Biochemist: The target is a DUF4007 domain-containing protein from Pseudomonadota, and its site poses a mixed chemical problem. Helices present phenylalanines and alanines among threonines, serines and asparagines, with a loop carrying tyrosine, proline and glutamate alongside. A binder has to cover greasy patches without stranding the polar groups between them. The binder is a nanobody, and both chains are numbered sequentially.

Target sequence: MTELRQALLTQLGFRFGINGPHAARTMMLDDLRVLMTNTQPQATRADYIAAVLDSNVLGKPTRKSRELALRHMATLYALEPLNPIFRALRRLWSLNEAAQPMLALSVALARDPLLRSTQAFVLAQPEGTPMPRNNLENFLNTSYPERFSPASLKSFAQNVAGTWTAAGLLQGRVRKFRSLPQIHPESIAMLLFLSFLEGRTGQRLFSSEWLSLFSVSQDELESLTSTASHRGLLVFMNAGGVKELRFPSYLRPEEEQIRQEVSHVV
Starting nanobody: DVQLQESGGGLVQAGGSLRLSCAASGSTSSILIMGWWRQAPGKEREFVARIFSTGDIALADSVKGRFTISIDSAENTLALQMNRLKPEDTAVYYCFAFTLDTYWGQGTQVTVSS

Modelled complex:
């Protein structure tokens, strides 16, 4: 990926780099649910800051722990209406509680390079495959050689496993196994939107790595996309085998210009 | 089962360049990471470079700006372009591939004379 492409995607709300929040925390799904319930859909960044720091909606015992939670969640989710990925998260969040784990995972993958690096490893495991902690630790050590102490690597592996478990791609408490996540029109809409932000259009939207999070046939994926379109989450048209997807009102005009530039950069 | 065959090692003067290749065969579609480690006489193996199947690259600090790693997915061939070589780059270079297990090549000798 070129530096120009990364800069454009960063303006659309993606994060890149050598570090990410999962070295220290999971995607904190339960805290995100509490924060979203205790703020209005049109909340500003200042409102999220006040909710965590002043009102202590997350119930943290010290101001320091409130500050750390805010920093982690703001890094991971933006908590900023000027960020188009966070706006999409807010748009879809309250429509179906069952979709929230995958919605949160989708944003975490878009914004945490460390978590993102584990996707291919998790998806390579067939359903039901045991996932002992050592396997993920070995993958992470191979991925980031000489970067983490043994203790830090263990913590990193626990956070990653916790996030994939919360999203339904792993299951179990102590002993974890590969599982298949539940699929909803809202999470399909988010994954297609992320593919759209990366400059994909038409049929190519469905072949992105975003949709590989679901282990479903092309026909089932298109059926779920049609359901999402019927519910007004996106516009999907399939005329004579020519597929078109649109995301009305997801982007401001200046953001749409950036997205169009992404489609012209390799 | 993945098999790895390195080539391209040899003798070169300081400041010179070499290109190592590693051809992968067998169950190559399951490879998630490929890369290089090296071992100098009397020292432990040290990391050189790796590339994810998604294209993300990491290089050891000692080789940044001098070495480039790439993969030809169509031929399942990993390459390491080594420029501005120094005597301290002298080592046996091992190709590796990671699936659920780690597979190693036999190694290729790189010798950089002063």
């Amino acid at each position: 990926m070129t530096e120009l492409r990364q800069a454009l995607l960063t303006q659309l709300g993606f994060r890149f780099g050598i570090n990410g929040p999962h070295a220290a925390r999971t995607m904190m799904l339960d805290d995100l649910r509490v924060l979203m319930t205790n703020t209005q859909p049109q909340a500003t960044r200042a409102d999220y800051i006040a909710a965590v720091l002043d009102s202590n909606v997350l119930g943290k015992p010290t101001r320091k722990s409130r500050e750390l939670a805010l920093r982690h969640m703001a890094t991971l989710y933006a908590l900023e209406p000027l960020n188009p990925i966070f706006r999409a998260l807010r748009r879809l969040w309250s429509l179906n509680e069952a979709a929230q784990p995958m919605l949160a995972l989708s944003v975490a993958l878009a914004r945490d390079p460390l978590l993102r690096s584990t996707q291919a490893f998790v998806l390579a495991q067939p359903e039901g495959t045991p996932m002992p902690r050592n396997n993920l630790e070995n993958f992470l050590n191979t991925s980031y050689p000489e970067r983490f102490s043994p203790a830090s690597l263990k913590s990193f592996a626990q956070n990653v496993a916790g996030t994939w478990t919360a999203a339904g791609l792993l299951q179990g408490r102590v002993r974890k196994f590969r599982s298949l996540p539940q699929i909803h029109p809202e999470s399909i809409a988010m994954l297609l939107f992320l593919s759209f932000l990366e400059g994909r259009t038409g049929q190519r939207l469905f072949s992105s790595e975003w949709l590989s999070l679901f282990s479903v046939s092309q026909d089932e994926l298109e059926s779920l996309t049609s359901t999402a379109s019927h519910r007004g989450l996106l516009v999907f048209m399939n005329a004579g085998g020519v597929k078109e997807l649109r995301f009305p009102s997801y982007l401001r005009p200046e953001e749409e210009q950036i997205r169009q530039e992404v489609s012209h950069v390799v | 089962d993945v098999q790895l065959q390195e080539s391209g090692g040899g003798l070169v003067q300081a400041g010179g360049s070499l290109r190592l290749s590693c051809a992968a065969s067998g169950s190559t579609s399951s490879i998630l990471i490929m890369g290089w480690w090296r071992q100098a006489p009397g020292k432990e193996r040290e990391f050189v470079a790796r590339i994810f199947s998604t294209g993300d690259i990491a290089l050891a600090d000692s080789v940044k700006g001098r070495f480039t790693i790439s993969i030809d997915s169509a031929e399942n061939t990993l390459a390491l372009q080594m420029n501005r070589l120094k005597p301290e780059d002298t080592a046996v270079y091992y190709c590796f591939a990671f699936t659920l297990d780690t597979y190693w090549g036999q190694g290729t000798q790189v010798t950089v004379s002063s």

How does the starting design meet that surface?

Structural biologist: Everything here, structures and binding effects alike, is computed from models, not measured. In the starting model, the nanobody's L32 and I33 in CDR1 and F96, F98 and L100 in CDR3 cover target helix residues including F121, F139 and T142. In CDR2, F52 packs against target S117 and S143, while the R50 side chain hydrogen-bonds to the backbone of S143. Framework F47 rests on target P145.

Biochemist: Take F52L+L100M first, one edit in CDR2 and one in CDR3. How does that mutant compare with the start?

Structural biologist: Its predicted binding is stronger, so it becomes the current lead. L52 keeps target S143 but gives up S117, while M100 keeps F121 and adds Q125. R50 now also packs against S143. Methionine's longer, flexible side chain may help it span both residues, but the edits came together, so neither can claim the gain.

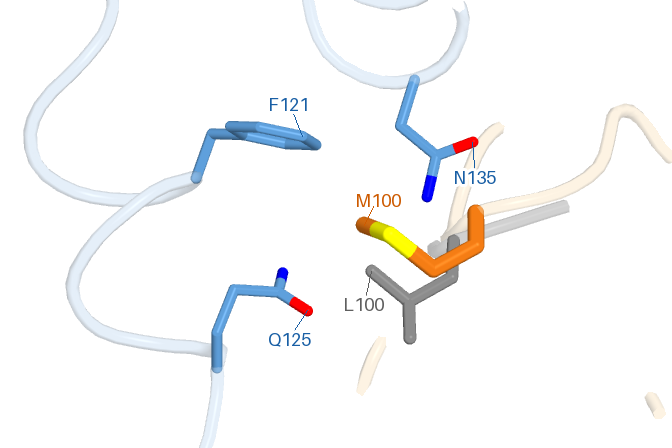
Close-up of L100M, with the old side chain in gray, the new one in orange and target residues F121, Q125 and N135 in blue. In every panel, a dashed line is a polar contact in that particular model; the text follows the consensus of the predictions, so the two can differ.

Biochemist: Next is T99K, a single CDR3 edit that swaps a small polar residue for a long, charged one.

Structural biologist: This mutant is predicted to bind better, and K99 is carried forward. T99 had no steady contact with the target, and K99 only grazes F121. Next door, the backbone of M100 gains a hydrogen bond to target N135, though R50 loses its packing on S143. These modest changes don't fully explain the gain.

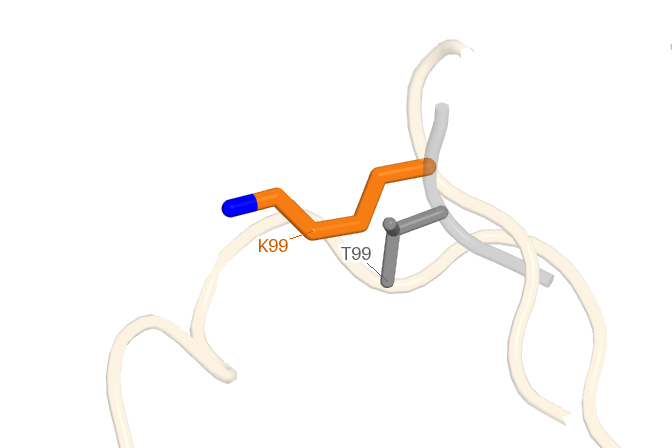
Close-up of T99K, with no target residue close enough to be drawn.

Biochemist: What happens with L32I+F98T, which reshapes one CDR1 side chain and shrinks an aromatic in CDR3?

Structural biologist: Predicted binding is much weaker, and the current lead stays. F98 had covered target F121, N138, F139 and T142; T98 holds none of them steadily. I32 keeps F121, A124 and F139 but loses A120. A new hydrogen bond from D101 to N135 doesn't rescue the mutant. Lost aromatic surface at 98 is a likely contributor, though the pair can't be separated.

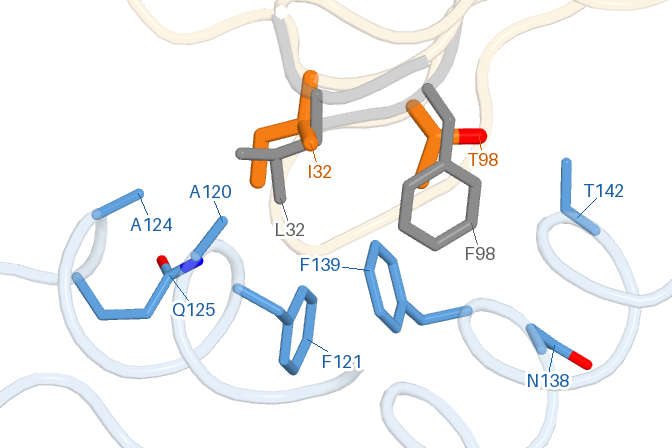
Close-up of L32I and F98T, with target residues A120, F121, A124, Q125, N138, F139 and T142.

Biochemist: And L32N+K99G? One edit puts an amide in CDR1; the other removes a whole side chain from CDR3.

Structural biologist: That mutant is predicted to bind far worse, so it is set aside. In the current lead, L32 sits against target A120, F121, A124 and F139, and K99 lightly meets F121. The mutant's modelled placement is too uncertain to read new contacts from. Polar N32 is probably a poor match for that largely nonpolar patch, but K99G may contribute too.

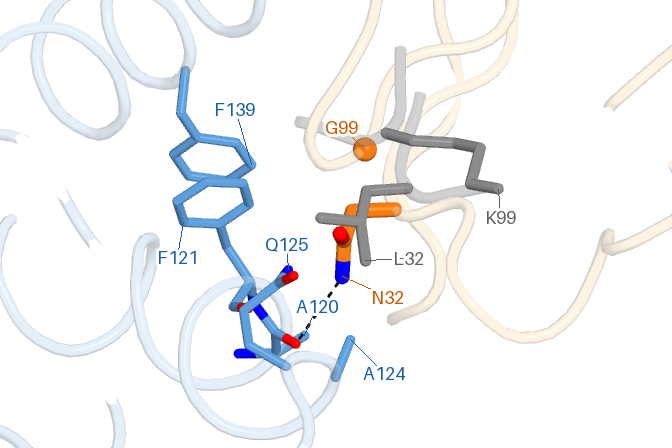
Close-up of L32N and K99G, with target residues A120, F121, A124, Q125 and F139.

Biochemist: Now F98Q+K99F, which moves the aromatic ring one position along CDR3.

Structural biologist: The swap is predicted to weaken binding severely, and the current lead is unchanged. Q98 keeps only T142, through a hydrogen bond, where F98 had also covered F121, N138 and F139. F99 lands on target A124 instead. R50 now bonds to the backbone of T142, while I33 and L52 both lose S143. A ring at 99 doesn't seem to replace one at 98.

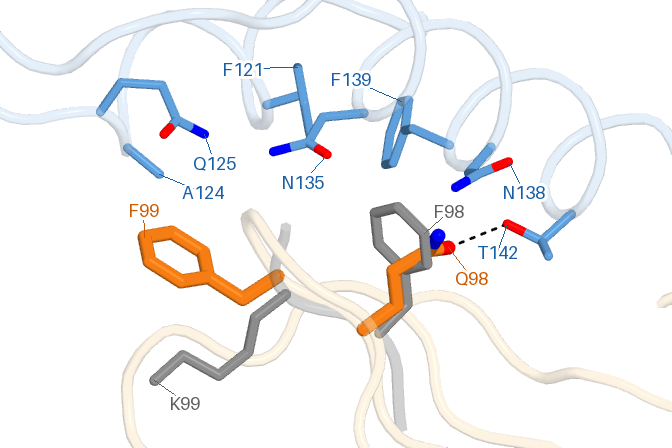
Close-up of F98Q and K99F, with target residues F121, A124, Q125, N135, N138, F139 and T142.

Biochemist: Consider L32N+D101E. The CDR3 edit keeps its negative charge and adds length.

Structural biologist: Predicted binding is far weaker, and neither edit is kept. L32 loses its dependable place against A120, F121, A124 and F139, and D101 had only a light contact with target N138. Again the model gives no trustworthy new placement. Polarity at 32 is a plausible problem, but the longer acid could share the blame.

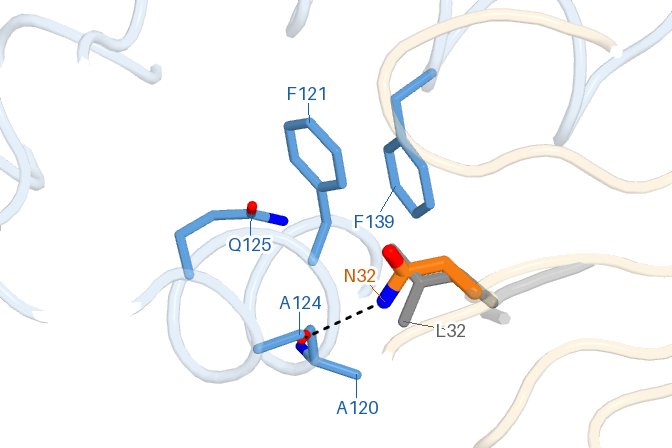
Close-up of L32N, with target residues A120, F121, A124, Q125 and F139.

Biochemist: F98Y comes alone: the same ring plus a hydroxyl. What does this mutant do?

Structural biologist: It is predicted to bind worse, so F98 remains. Y98 still packs against target F121, F139 and T142, and its side chain gains a hydrogen bond to the backbone of F139. It gives up N138, however, and the M100 backbone loses its bond to N135. The added polar group apparently doesn't repay those losses.

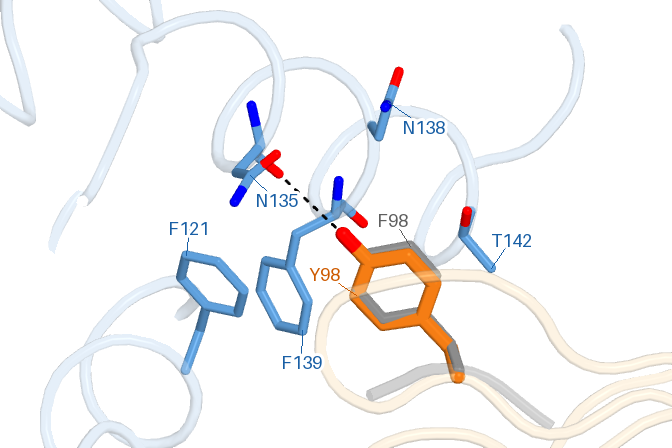
Close-up of F98Y, with target residues F121, N135, N138, F139 and T142.

Biochemist: What if F98Y is joined by K99R, which preserves the positive charge?

Structural biologist: The F98Y+K99R mutant is predicted to bind much worse than the current lead, which holds its place. Y98 keeps F121, F139 and T142 but not N138, and R99 finds no steady partner. M100 loses its packing on F121 and N135 as well as its backbone bond to N135. Similar charge alone evidently doesn't preserve this arrangement.

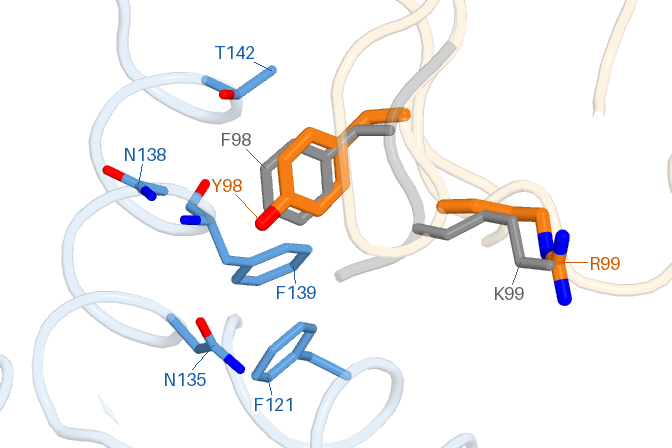
Close-up of F98Y and K99R, with target residues F121, N135, N138, F139 and T142.

Biochemist: F96N changes another CDR3 aromatic, this time to a small amide.

Structural biologist: The edit is predicted to weaken binding, and F96 stays. F96 packs against target T142, whereas N96 has no steady contact there. As this is a single edit, the loss belongs to it; the smaller, polar side chain probably offers too little nonpolar surface.

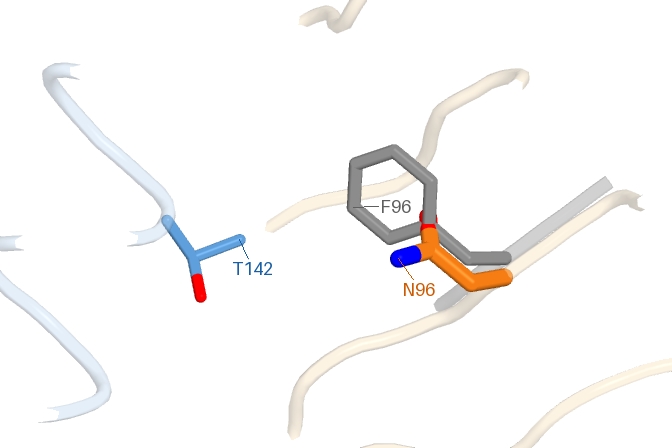
Close-up of F96N, with target residue T142.

Biochemist: How about I33Q+M100A, adding polarity in CDR1 and trimming CDR3?

Structural biologist: Predicted binding drops sharply, leaving the current lead in place. Q33 actually gains hydrogen bonds, to the backbone of F139 and to T142 and S143. A100 retains the backbone bond to N135 but loses side-chain packing on F121, Q125 and N135. Shortening M100 may therefore matter, though the cost of a polar residue at 33 can't be ruled out.

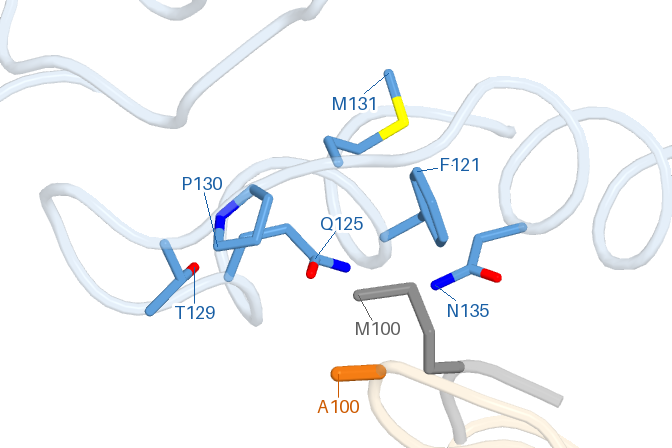
Close-up of M100A, with target residues F121, Q125, T129, P130, M131 and N135.

Biochemist: Then L52A+K99I, which trims CDR2 and replaces a charge in CDR3 with a branched nonpolar side chain.

Structural biologist: That mutant is predicted to bind worse, and both edits are dropped. L52 had packed on target S143, which A52 is too small to hold steadily. I99 still only grazes F121, much as K99 did. The lost reach at 52 is the clearer contact change, but the charge lost at 99 could also count.

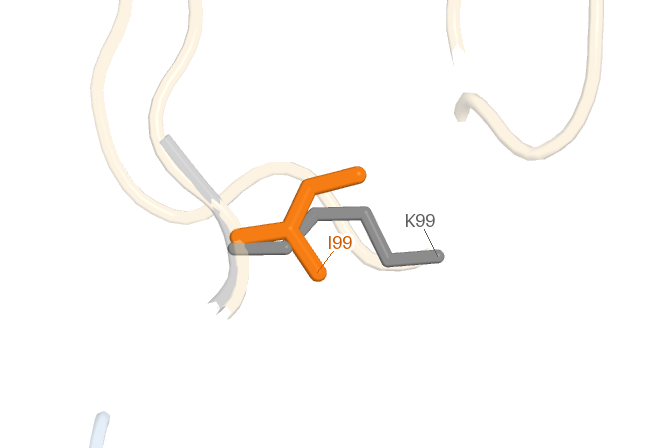
Close-up of K99I, with no target residue close enough to be drawn.

Biochemist: L32P+F98Y puts a rigid residue in CDR1 alongside the CDR3 hydroxyl.

Structural biologist: It is predicted to bind far worse, so the current lead stands. The contacts at risk are L32 with A120, F121, A124 and F139, and F98 with F121, N138, F139 and T142. No reliable new placement emerges. F98Y alone gave a smaller loss, so P32 probably adds harm, perhaps because proline restricts the loop.

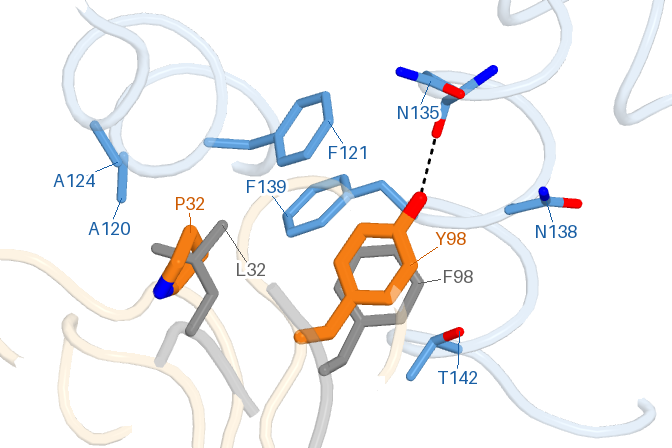
Close-up of L32P and F98Y, with target residues A120, F121, A124, N135, N138, F139 and T142.

Biochemist: T54N+A58L brings two CDR2 edits, one polar and one nonpolar.

Structural biologist: Predicted binding is stronger, and this mutant becomes the current lead. Neither old residue had steady contact. N54 now lightly meets target R116 and E209, while L58 packs on Y144. Framework W37 gains P145, and L52 moves from S143 to S117. L32 loses A124 and M100 loses its packing on Q125, so the gain isn't uniform. L58's added nonpolar surface may help, but the edits aren't separated.

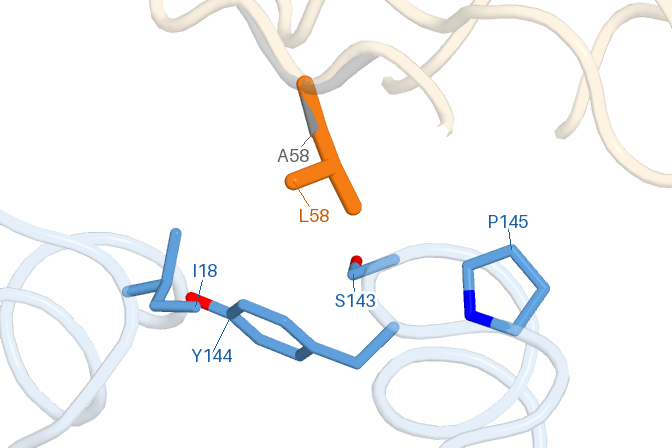
Close-up of A58L, with the old binder laid onto the new pose and target residues I18, S143, Y144 and P145.

Biochemist: What does L58W+M100Y do, with two larger aromatics?

Structural biologist: It is predicted to weaken binding greatly, and L58 and M100 stay. W58 leaves target Y144 for I18 and R147, Y100 makes only light contact with A124 and Q125, and L52 loses S117. The extra bulk may disturb the fit, though which edit costs more is unknown.

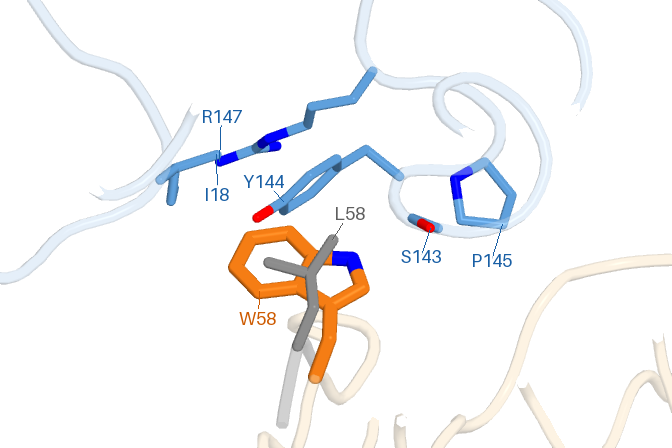
Close-up of L58W, with target residues I18, S143, Y144, P145 and R147.

Biochemist: And L58D alone, a negative charge at that CDR2 position?

Structural biologist: This mutant is predicted to bind worse; the current lead keeps L58. D58 swaps packing on Y144 for a light contact with P145. W37 loses P145 and L52 loses S117, although F98 regains F121. A short, charged side chain probably suits this spot less well than leucine's nonpolar one.

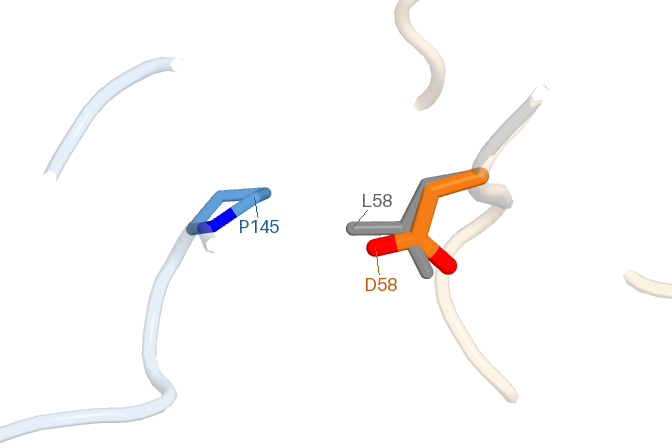
Close-up of L58D, with the old binder laid onto the new pose and target residue P145.

Biochemist: I33Y is also a single edit, placing a bulky ring in CDR1.

Structural biologist: Its predicted binding is far weaker, so I33 is retained. I33 packs against target F139, T142 and S143, and the model can't place Y33 reliably. Tyrosine's greater size may not fit there, but the contacts can't confirm that.

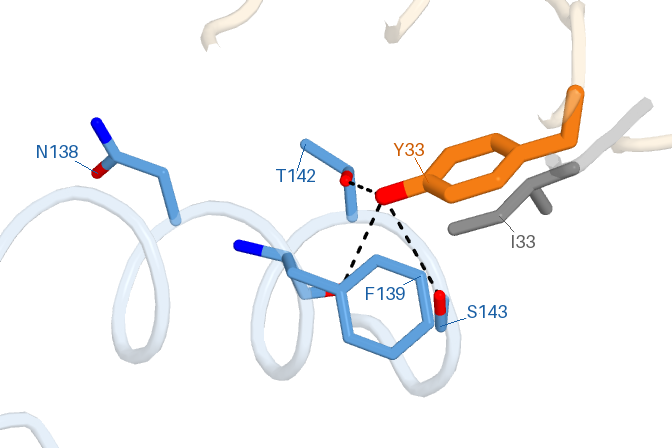
Close-up of I33Y, with target residues N138, F139, T142 and S143.

Biochemist: Which design ends up best?

Structural biologist: The best is the start carrying F52L+T54N+A58L+T99K+L100M, and it is predicted to bind far better than the start.

Final nanobody: DVQLQESGGGLVQAGGSLRLSCAASGSTSSILIMGWWRQAPGKEREFVARILSNGDILLADSVKGRFTISIDSAENTLALQMNRLKPEDTAVYYCFAFKMDTYWGQGTQVTVSS

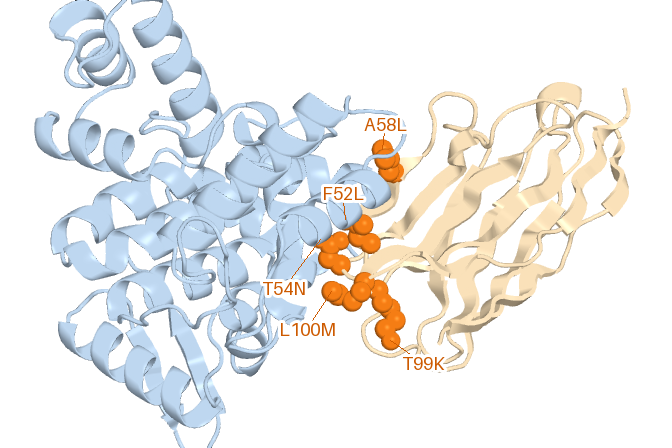
The whole final complex, with the target in pale blue, the binder in pale orange and the side chains that differ from the start as orange spheres.

Biochemist: So what does this target want from a binder?

Structural biologist: The predictions favor a nonpolar core with selective polar support. F98 should stay phenylalanine against N138, F139 and T142: even tyrosine costs binding, and the threonine and glutamine mutants fare much worse, though with partner edits. F96 should keep its nonpolar surface on T142. In CDR1, L32 suits A120, F121 and F139; isoleucine, asparagine and proline all appear in much weaker mutants, but always with another edit. I33 suits F139, T142 and S143, where tyrosine is clearly disfavored and glutamine is suspect.

In CDR2, R50 supplies a hydrogen bond to the backbone of S143 as well as packing. L52 offers moderate nonpolar reach, and alanine there may be too short. L58 suits Y144; aspartate is worse, and tryptophan is doubtful because it came with M100Y. Along the edge of CDR3, K99 is favored over threonine despite little contact, and glycine, phenylalanine, arginine and isoleucine gave no gain in paired edits. M100 looks useful, with alanine and tyrosine both doubtful. The main things to avoid are polar replacements in the nonpolar core, extra bulk at 33, and trusting a new hydrogen bond to make up for lost packing.